The starting design is a nanobody modelled against an SH3 domain-containing protein from Streptomyces.

Target sequence: MSHKLARRAASVALSAGLLAGGSIALAAPASAVGSSACTSSKVYAHGHYANSAPARVANGQSLKFRAGPGKGYTAKGLLTPWTHFYATCSAKNYSWSYGKVTSGVHKGEWGWVYSWGTTLGLPG

Starting nanobody: QVQLVESGGGLVRTGGSLRLSCAASGSTSDDLIFKWYRQAPGLQREWIATIAEEGFIYYASSVEGRFTGSRENEETVYLYLNNLEPEDTAVYYCEVLVPELLKSYWGQGTQVTVSS

Co-folded model of the target and the binder:
């Protein structure tokens, strides 16, 4: 059974620099950005600054789950009210929070939410 | 440099209504967050409403149901004060947060006086 050999042949070598060497200049578009786009290692949570905080999408409307910190970034999906989100850093004066979705259909995905659409942004 | 202009305060009778406005200028941000506060004589300043982007608007419980915030555009918001009572007498302040500057700006305040 050569299944192990097929795994060896299919994966790493095909992504090898040979293809990248000829076409690396193909620009990646403004792509999804991770924690490197954070301007603060902290999040604003309930009147306090914390290294991380649990949050929920606020009641009343769904919240776009975005590829980056801003309305100009592609929405990767939609989080319904009360979807759980664990925020780990922020950008734009804490207005955009980066973190992991911890409930619902996007559970396990990392991305950005508008902080003022979550319990993070609610004044206490 | 951001400038705020508040307006719409005045003297009204109990049960009356006012519309306050807050206009920001000099900002290139499209993510401005507006907050309304009030300060009655001898009391601490009280947060009363936040008007954020994407249709998110929040109220303090003391005014919810009577006060309504709205955004006219990216730079201008209103606060509608309905069913005013004498205890609503205060100086009303607008704050604008400019996320790209990591900074907020305040207006000078507008006086609301509710007579019996």
């Amino acid at each position: 059974m050569s299944h192990k050999l097929a795994r060896r042949a299919a994966s790493v070598a095909l992504s090898a620099g040979l293809l990248a060497g000829g076409s690396i200049a193909l620009a990646a578009p403004a792509s999804a950005v991770g924690s490197s786009a954070c301007t603060s290692s902290k999040v604003y949570a309930h009147g306090h600054y914390a290294n991380s905080a649990p949050a929920r999408v606020a009641n009343g409307q769904s919240l776009k789950f975005r590829a980056g910190p801003g309305k100009g970034y592609t929405a990767k999906g939609l989080l319904t009210p009360w979807t759980h989100f664990y925020a780990t850093c922020s950008a734009k004066n804490y207005s955009w929070s980066y973190g992991k979705v911890t409930s619902g259909v996007h559970k396990g995905e990392w991305g950005w939410v508008y902080s003022w659409g979550t319990t993070l942004g609610l004044p206490g | 440099q951001v400038q705020l202009v508040e307006s719409g305060g005045g003297l009204v009778r109990t049960g009356g209504s006012l519309r306050l406005s807050c206009a920001a200028s000099g900002s290139t941000s499209d993510d401005l967050i507006f907050k309304w506060y009030r300060q009655a004589p001898g009391l601490q300043r009280e947060w009363i409403a936040t008007i954020a982007e994407e249709g998110f608007i929040y109220y303090a419980s003391s005014v919810e149901g009577r006060f309504t915030g709205s955004r006219e555009n990216e730079e201008t918001v209103y606060l509608y004060l309905n069913n005013l009572e004498p205890e609503d007498t205060a100086v009303y302040y607008c704050e604008v947060l400019v996320p790209e500057l990591l900074k907020s700006y305040w207006g000078q305040g507008t006086q609301v006086t509710v007579s019996s």

Both chains are numbered sequentially, without an antibody scheme. The nanobody's I33, K35, T50, A52 and Y58 gather around target W116, while its CDR2 loop covers target Y114. Around this aromatic centre, its D31, E53, E54 and E100 form salt bridges with target K71, R66 and K92. All structures and binding effects here are computed, and no design has been made or measured.

## Round 1: positions 54, 56 and 100

Replacing E with L at position 54, F with D at 56 and E with R at 100 lowers predicted affinity. The variant has no reliable pose. It gives up the acids paired with target R66 and K92 and a ring resting on target L63 and Y114, but these possible costs cannot be separated.

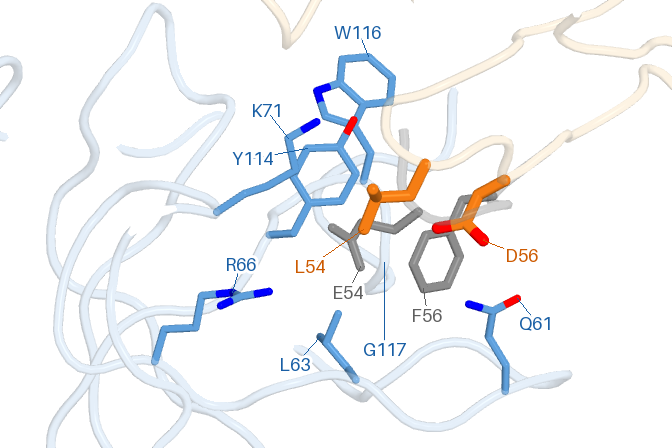
F to D at 56 and E to L at 54, overlaid on the earlier pose near target Q61, R66 and Y114, with old side chains gray, new ones orange and target residues blue. Throughout, dashed lines are the polar contacts of just the one model drawn; the text goes by what most predictions agree on, which may be fewer bonds.

## Round 2: positions 31, 52 and 54

D to E at position 31, A to P at 52 and E to L at 54 together score far below the current lead. Binder A52 lies against target Y114 and W116, where proline might distort the loop, although the variant's placement is too uncertain to tell.

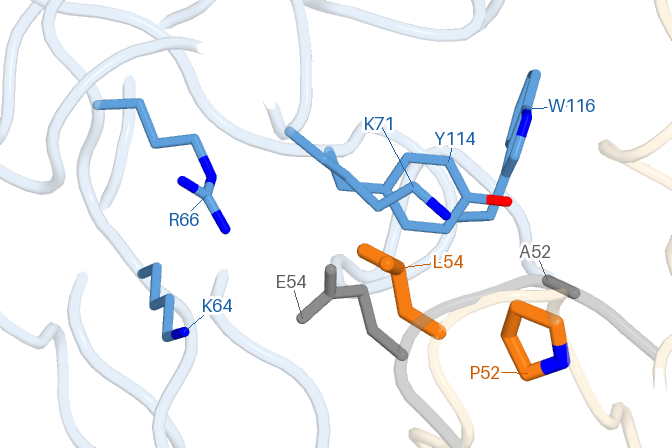
E to L at 54 and A to P at 52, near target R66, Y114 and W116.

## Round 3: positions 100 and 102

E to R at position 100 with L to P at 102 is predicted to be damaging. No dependable pose emerges. Arginine cannot keep the salt bridge to target K92, and proline may constrain CDR3 where leucine meets target N93.

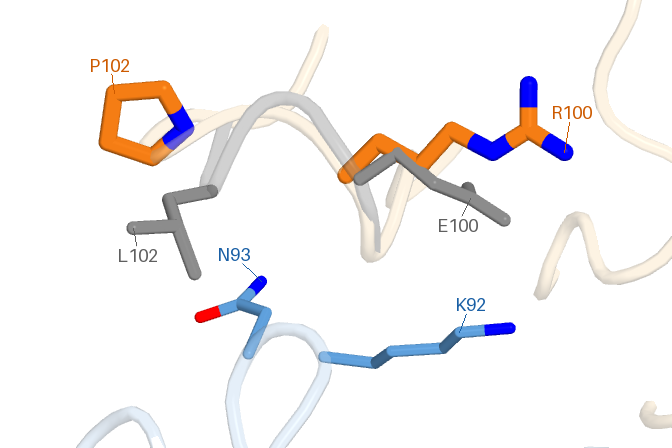
E to R at 100 and L to P at 102, overlaid on the earlier pose beside target K92 and N93.

## Round 4: positions 56 and 100

With F to D at position 56 and E to R at 100, predicted affinity is lower and the pose unresolved. Round 1's decline therefore does not require leucine at 54. Losing both the ring against target Y114 and the pairing with target K92 may be too much for this particular interface.

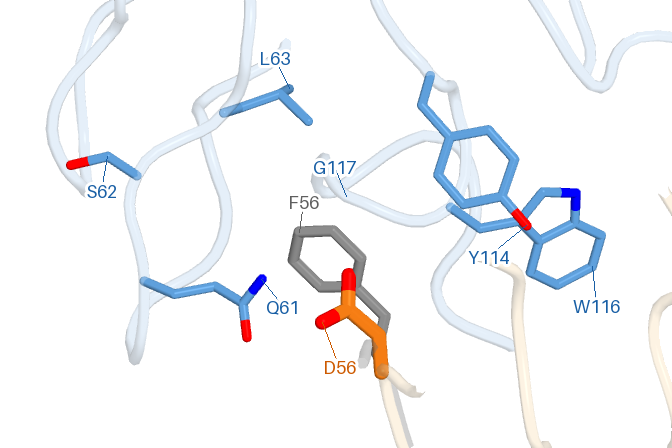
F to D at 56, overlaid on the earlier pose near target Q61, L63 and Y114.

## Round 5: positions 54, 56 and 99

E to W at position 54, F to N at 56 and P to E at 99 are predicted to be severely damaging. The original residues engage target R66, Y114 and K92 across two binder loops. Without a trustworthy model of the variant, no single cause stands out.

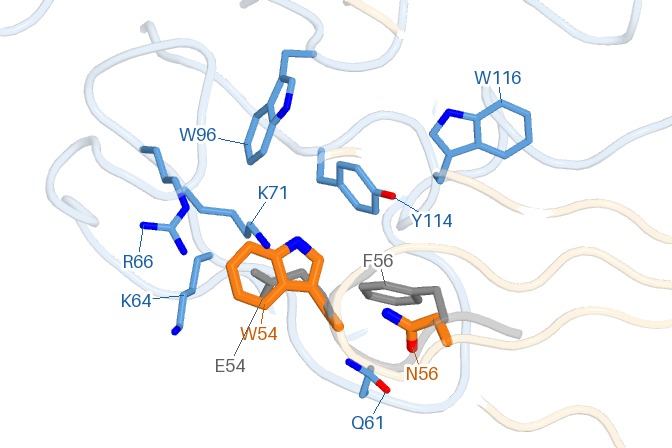
F to N at 56 and E to W at 54, overlaid on the earlier pose near target Q61, R66 and Y114.

## Round 6: positions 33 and 99

The variant with I to V at position 33 and P to D at 99 scores below the current lead. Its placement is uncertain. Valine offers target W116 less hydrophobic surface, and aspartate removes the proline ring lying against target K92 and S95.

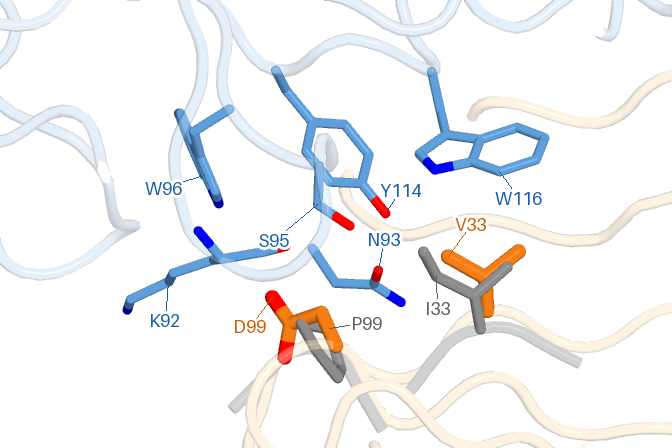
P to D at 99 and I to V at 33, near target K92, S95 and W116.

## Round 7: positions 55 and 99

Predicted affinity falls with G to F at position 55 and P to K at 99, and no clear pose results. Binder G55 only grazes target Q61, but may permit a turn that bulkier residues strain. Lysine would also bring like charge toward target K92.

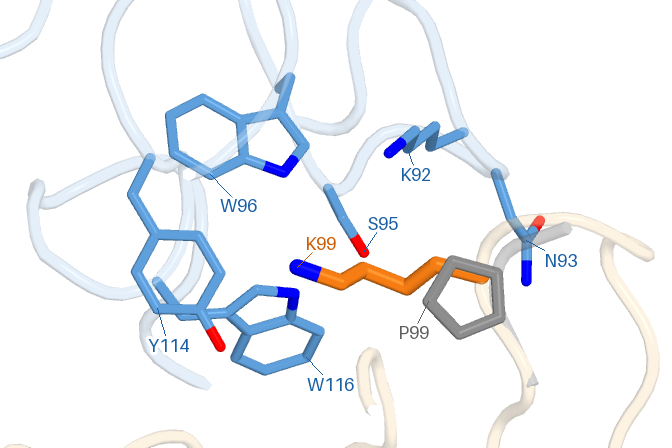
P to K at 99, overlaid on the earlier pose near target K92 and S95.

## Round 8: positions 58 and 99

Y to F at position 58 with P to E at 99 makes predicted affinity much lower. The pose is again unreliable, but phenylalanine lacks the hydroxyl that can bond to the backbone of target W116. Acidic and basic substitutes for binder P99 have both accompanied declines, suggesting that its rigidity matters, though it never changes alone.

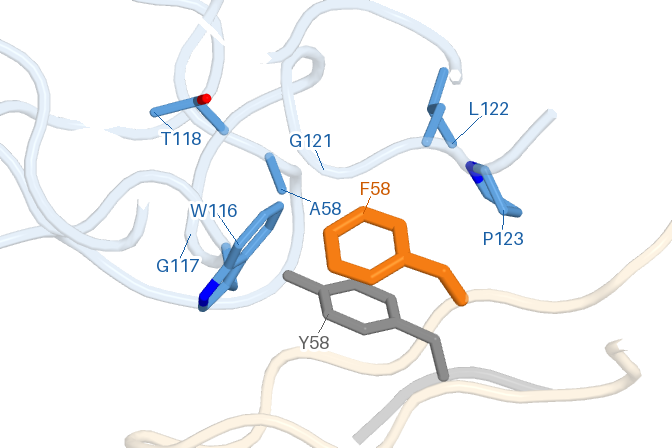
Y to F at 58, near target W116, G117 and L122.

## Round 9: positions 31 and 54

D to E at position 31 with E to L at 54 scores far above the current lead and takes its place.

The longer binder E31 keeps the salt bridge to target K92, and adds packing and hydrogen bonds with target W96 and the K71 backbone. Binder L54 gives up the links to target R66 and Q61 and lies against target K71 and Y114, while binder G55 takes over the backbone bond to Q61. Extra reach and a nonpolar neighbour for Y114 plausibly both help. Round 2 differs only by proline at 52, which singles out that replacement as harmful.

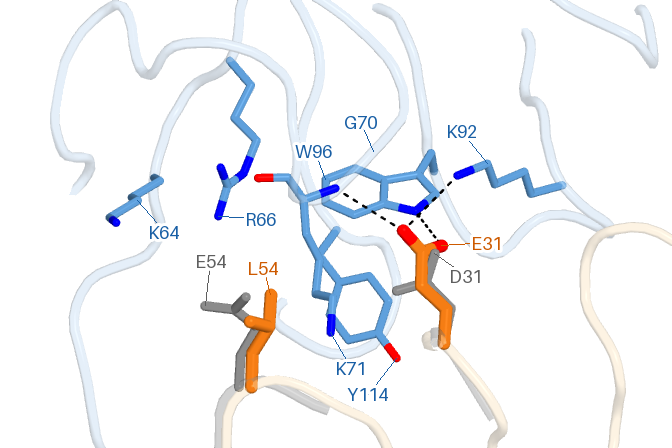
E to L at 54 and D to E at 31, near target K71, K92, W96 and Y114.

## Round 10: positions 97, 100 and 103

L to F at position 97, E to R at 100 and K to R at 103 are predicted to be advantageous, and all are carried forward.

The old residues only brush target K92 and N93. In a shifted pose, binder F97 packs against target Y44 and W116, R100 rests on target N93, and R103 makes no lasting contact. Binder E31 leaves target K71 and hydrogen-bonds to target S95 and Y114, while binder K35 reaches the target G121 backbone. The new aromatic packing is a plausible contributor. Arginine may be acceptable at 100 now because the salt bridge there has already faded.

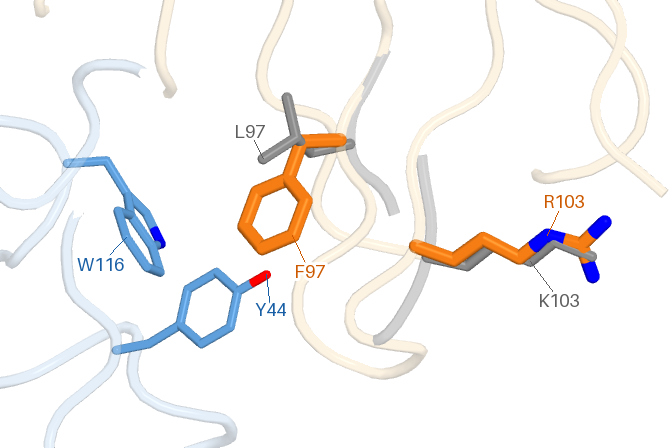
L to F at 97 and K to R at 103, with the old binder overlaid on the new pose and target Y44 and W116 drawn.

## Round 11: positions 56 and 57

Predicted affinity is higher with F to D at position 56 and I to P at 57, and this variant becomes the current lead.

Binder D56 trades broad packing, including against target L63 and Y114, for a backbone hydrogen bond to target Q61. Position 57 has no steady contact before or after. Binder Y58 gains packing on target W116 and G117, while A52 loses its hold on W116. Proline may reshape the loop, and the contrast with rounds 1 and 4 suggests that aspartate depends on its surroundings.

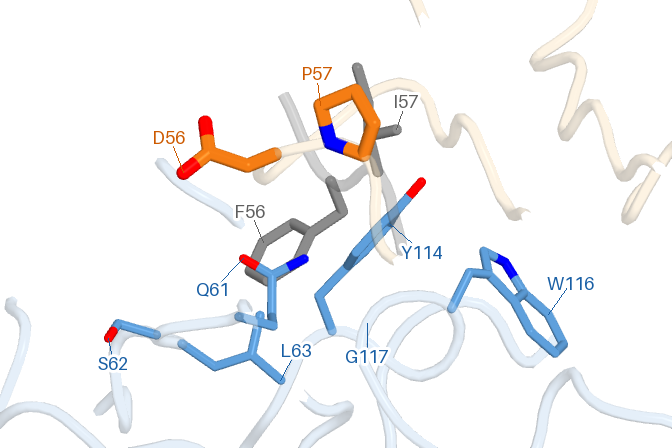
F to D at 56 and I to P at 57, near target Q61, L63 and Y114.

## Round 12: positions 31 and 50

E to D at position 31 with T to S at 50 is predicted to be highly damaging, and leaves no credible pose. Binder T50 is only marginally in contact with target W116 and L122, so the likelier cause is aspartate falling short of target S95 and Y114.

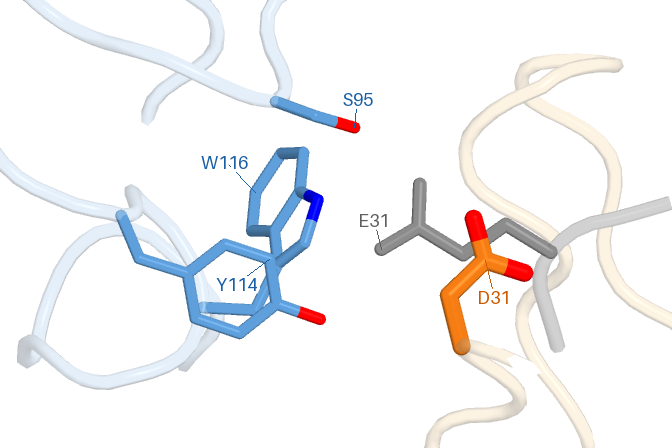
E to D at 31, near target S95 and Y114.

## Round 13: positions 54 and 102

L to D at position 54 and L to Q at 102 bring a large drop in predicted affinity. As the pose shifts, binder D54 gains a salt bridge to target K71 but abandons target W96 and Y114. Binder Q102 hydrogen-bonds to target Y94 but loses target Y44, and E31 loses its bonds to target S95 and Y114. The new polar contacts apparently fail to repay these losses.

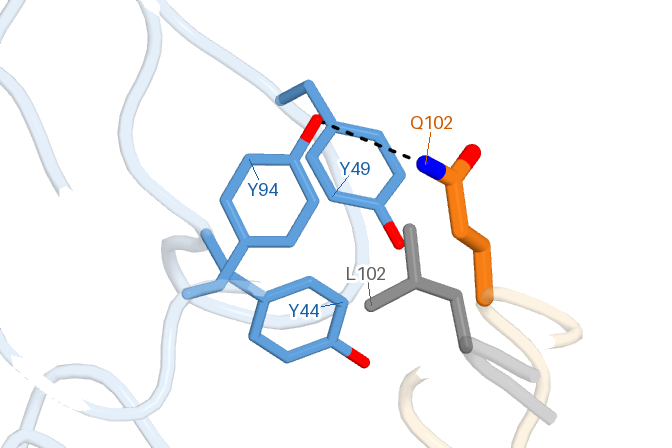
L to Q at 102, beside target Y44, Y49 and Y94.

## Round 14: positions 55, 97 and 102

G to L at position 55, F to W at 97 and L to I at 102 score far below the current lead. Binder L55 adds packing around target Y114 and W116, and W97 keeps phenylalanine's partners. However, binder I102 loses target Y44, A52 loses target Y114, and Y58 stops packing on target W116. Added bulk may displace well-fitted neighbours.

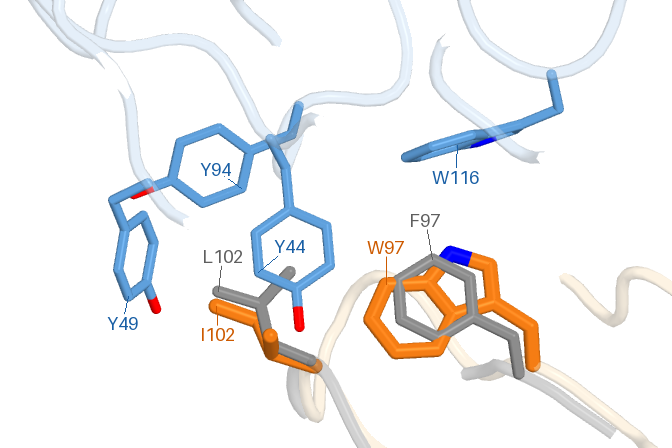
L to I at 102 and F to W at 97, near target Y44, Y49, Y94 and W116.

## Round 15: positions 31 and 54

Predicted affinity is far lower with E to F at position 31 and L to D at 54. No pose is convincing, but phenylalanine cannot reproduce glutamate's bonds to target S95 and Y114, and aspartate is a poor substitute for leucine against target W96 and Y114.

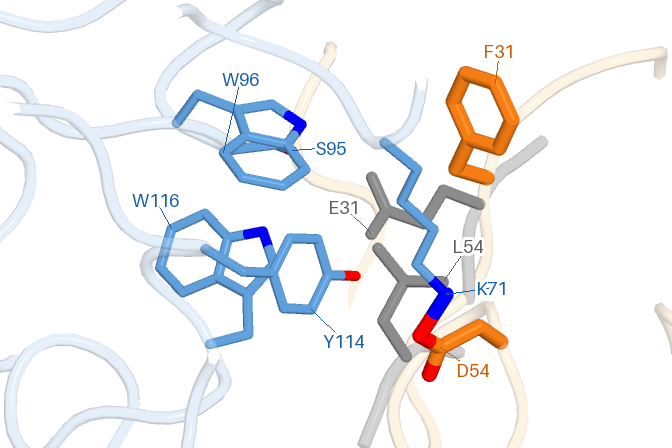
L to D at 54 and E to F at 31, near target S95, W96 and Y114.

## Round 16: positions 56, 97 and 102

D to F at position 56, F to L at 97 and L to F at 102 are predicted to be strongly damaging. The pose is uncertain. Position 97 loses its ring against target Y44 and W116, and 102 may crowd the target's tyrosines, but neither effect is separable from the reversal at 56.

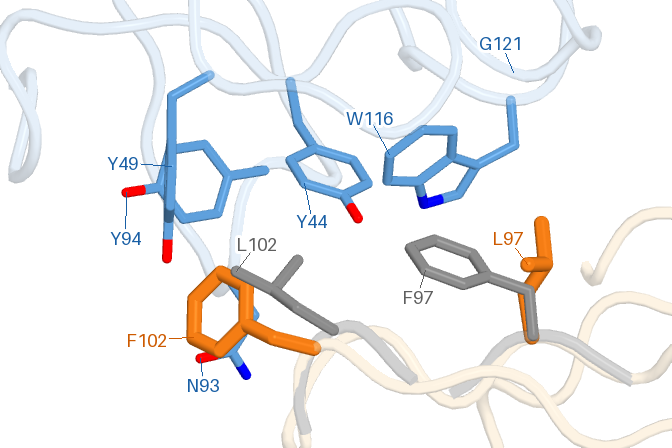
L to F at 102 and F to L at 97, overlaid on the earlier pose near target Y44, Y94 and W116.

## What the predictions favor

The best design combines the replacements from rounds 9, 10 and 11. It scores far above the start and has a confidently predicted interface.

Final nanobody: QVQLVESGGGLVRTGGSLRLSCAASGSTSDELIFKWYRQAPGLQREWIATIAELGDPYYASSVEGRFTGSRENEETVYLYLNNLEPEDTAVYYCEVFVPRLLRSYWGQGTQVTVSS

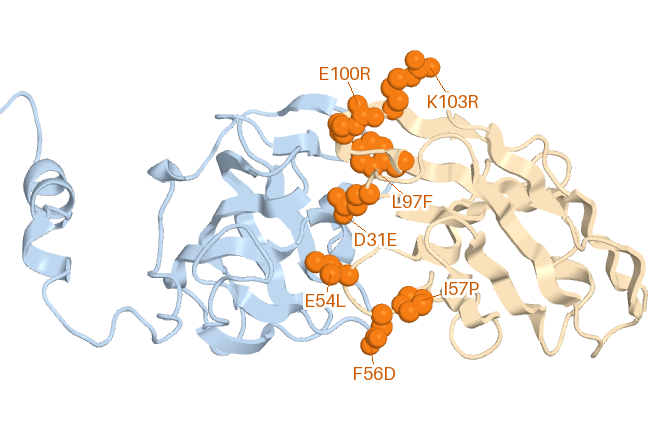
The final complex, with the target pale blue, the binder pale orange and side chains that differ from the start as orange spheres.

The predictions favor fitted hydrophobic cover for the target's aromatic residues. Binder I33, Y58, F97 and P99 surround target W116, small A52 and nonpolar L54 meet target Y114, and L102 fits against target Y44, Y49 and Y94. Framework W47 covers target L122 and P123.

Favored polar contacts include a long glutamate at binder position 31 reaching target S95 and Y114, and bonds from binder K35, D56 and Y58 to target G121, Q61 and W116, each involving backbone atoms.

The predictions argue most directly against proline at 52. Since other replacements come in groups, they more tentatively discourage acid at 54, bulk at 55, charge at 99, shortening 31, and exchanging F97 or L102 even for similar residues. A new salt bridge appears to be poor compensation when packing on this aromatic surface is lost.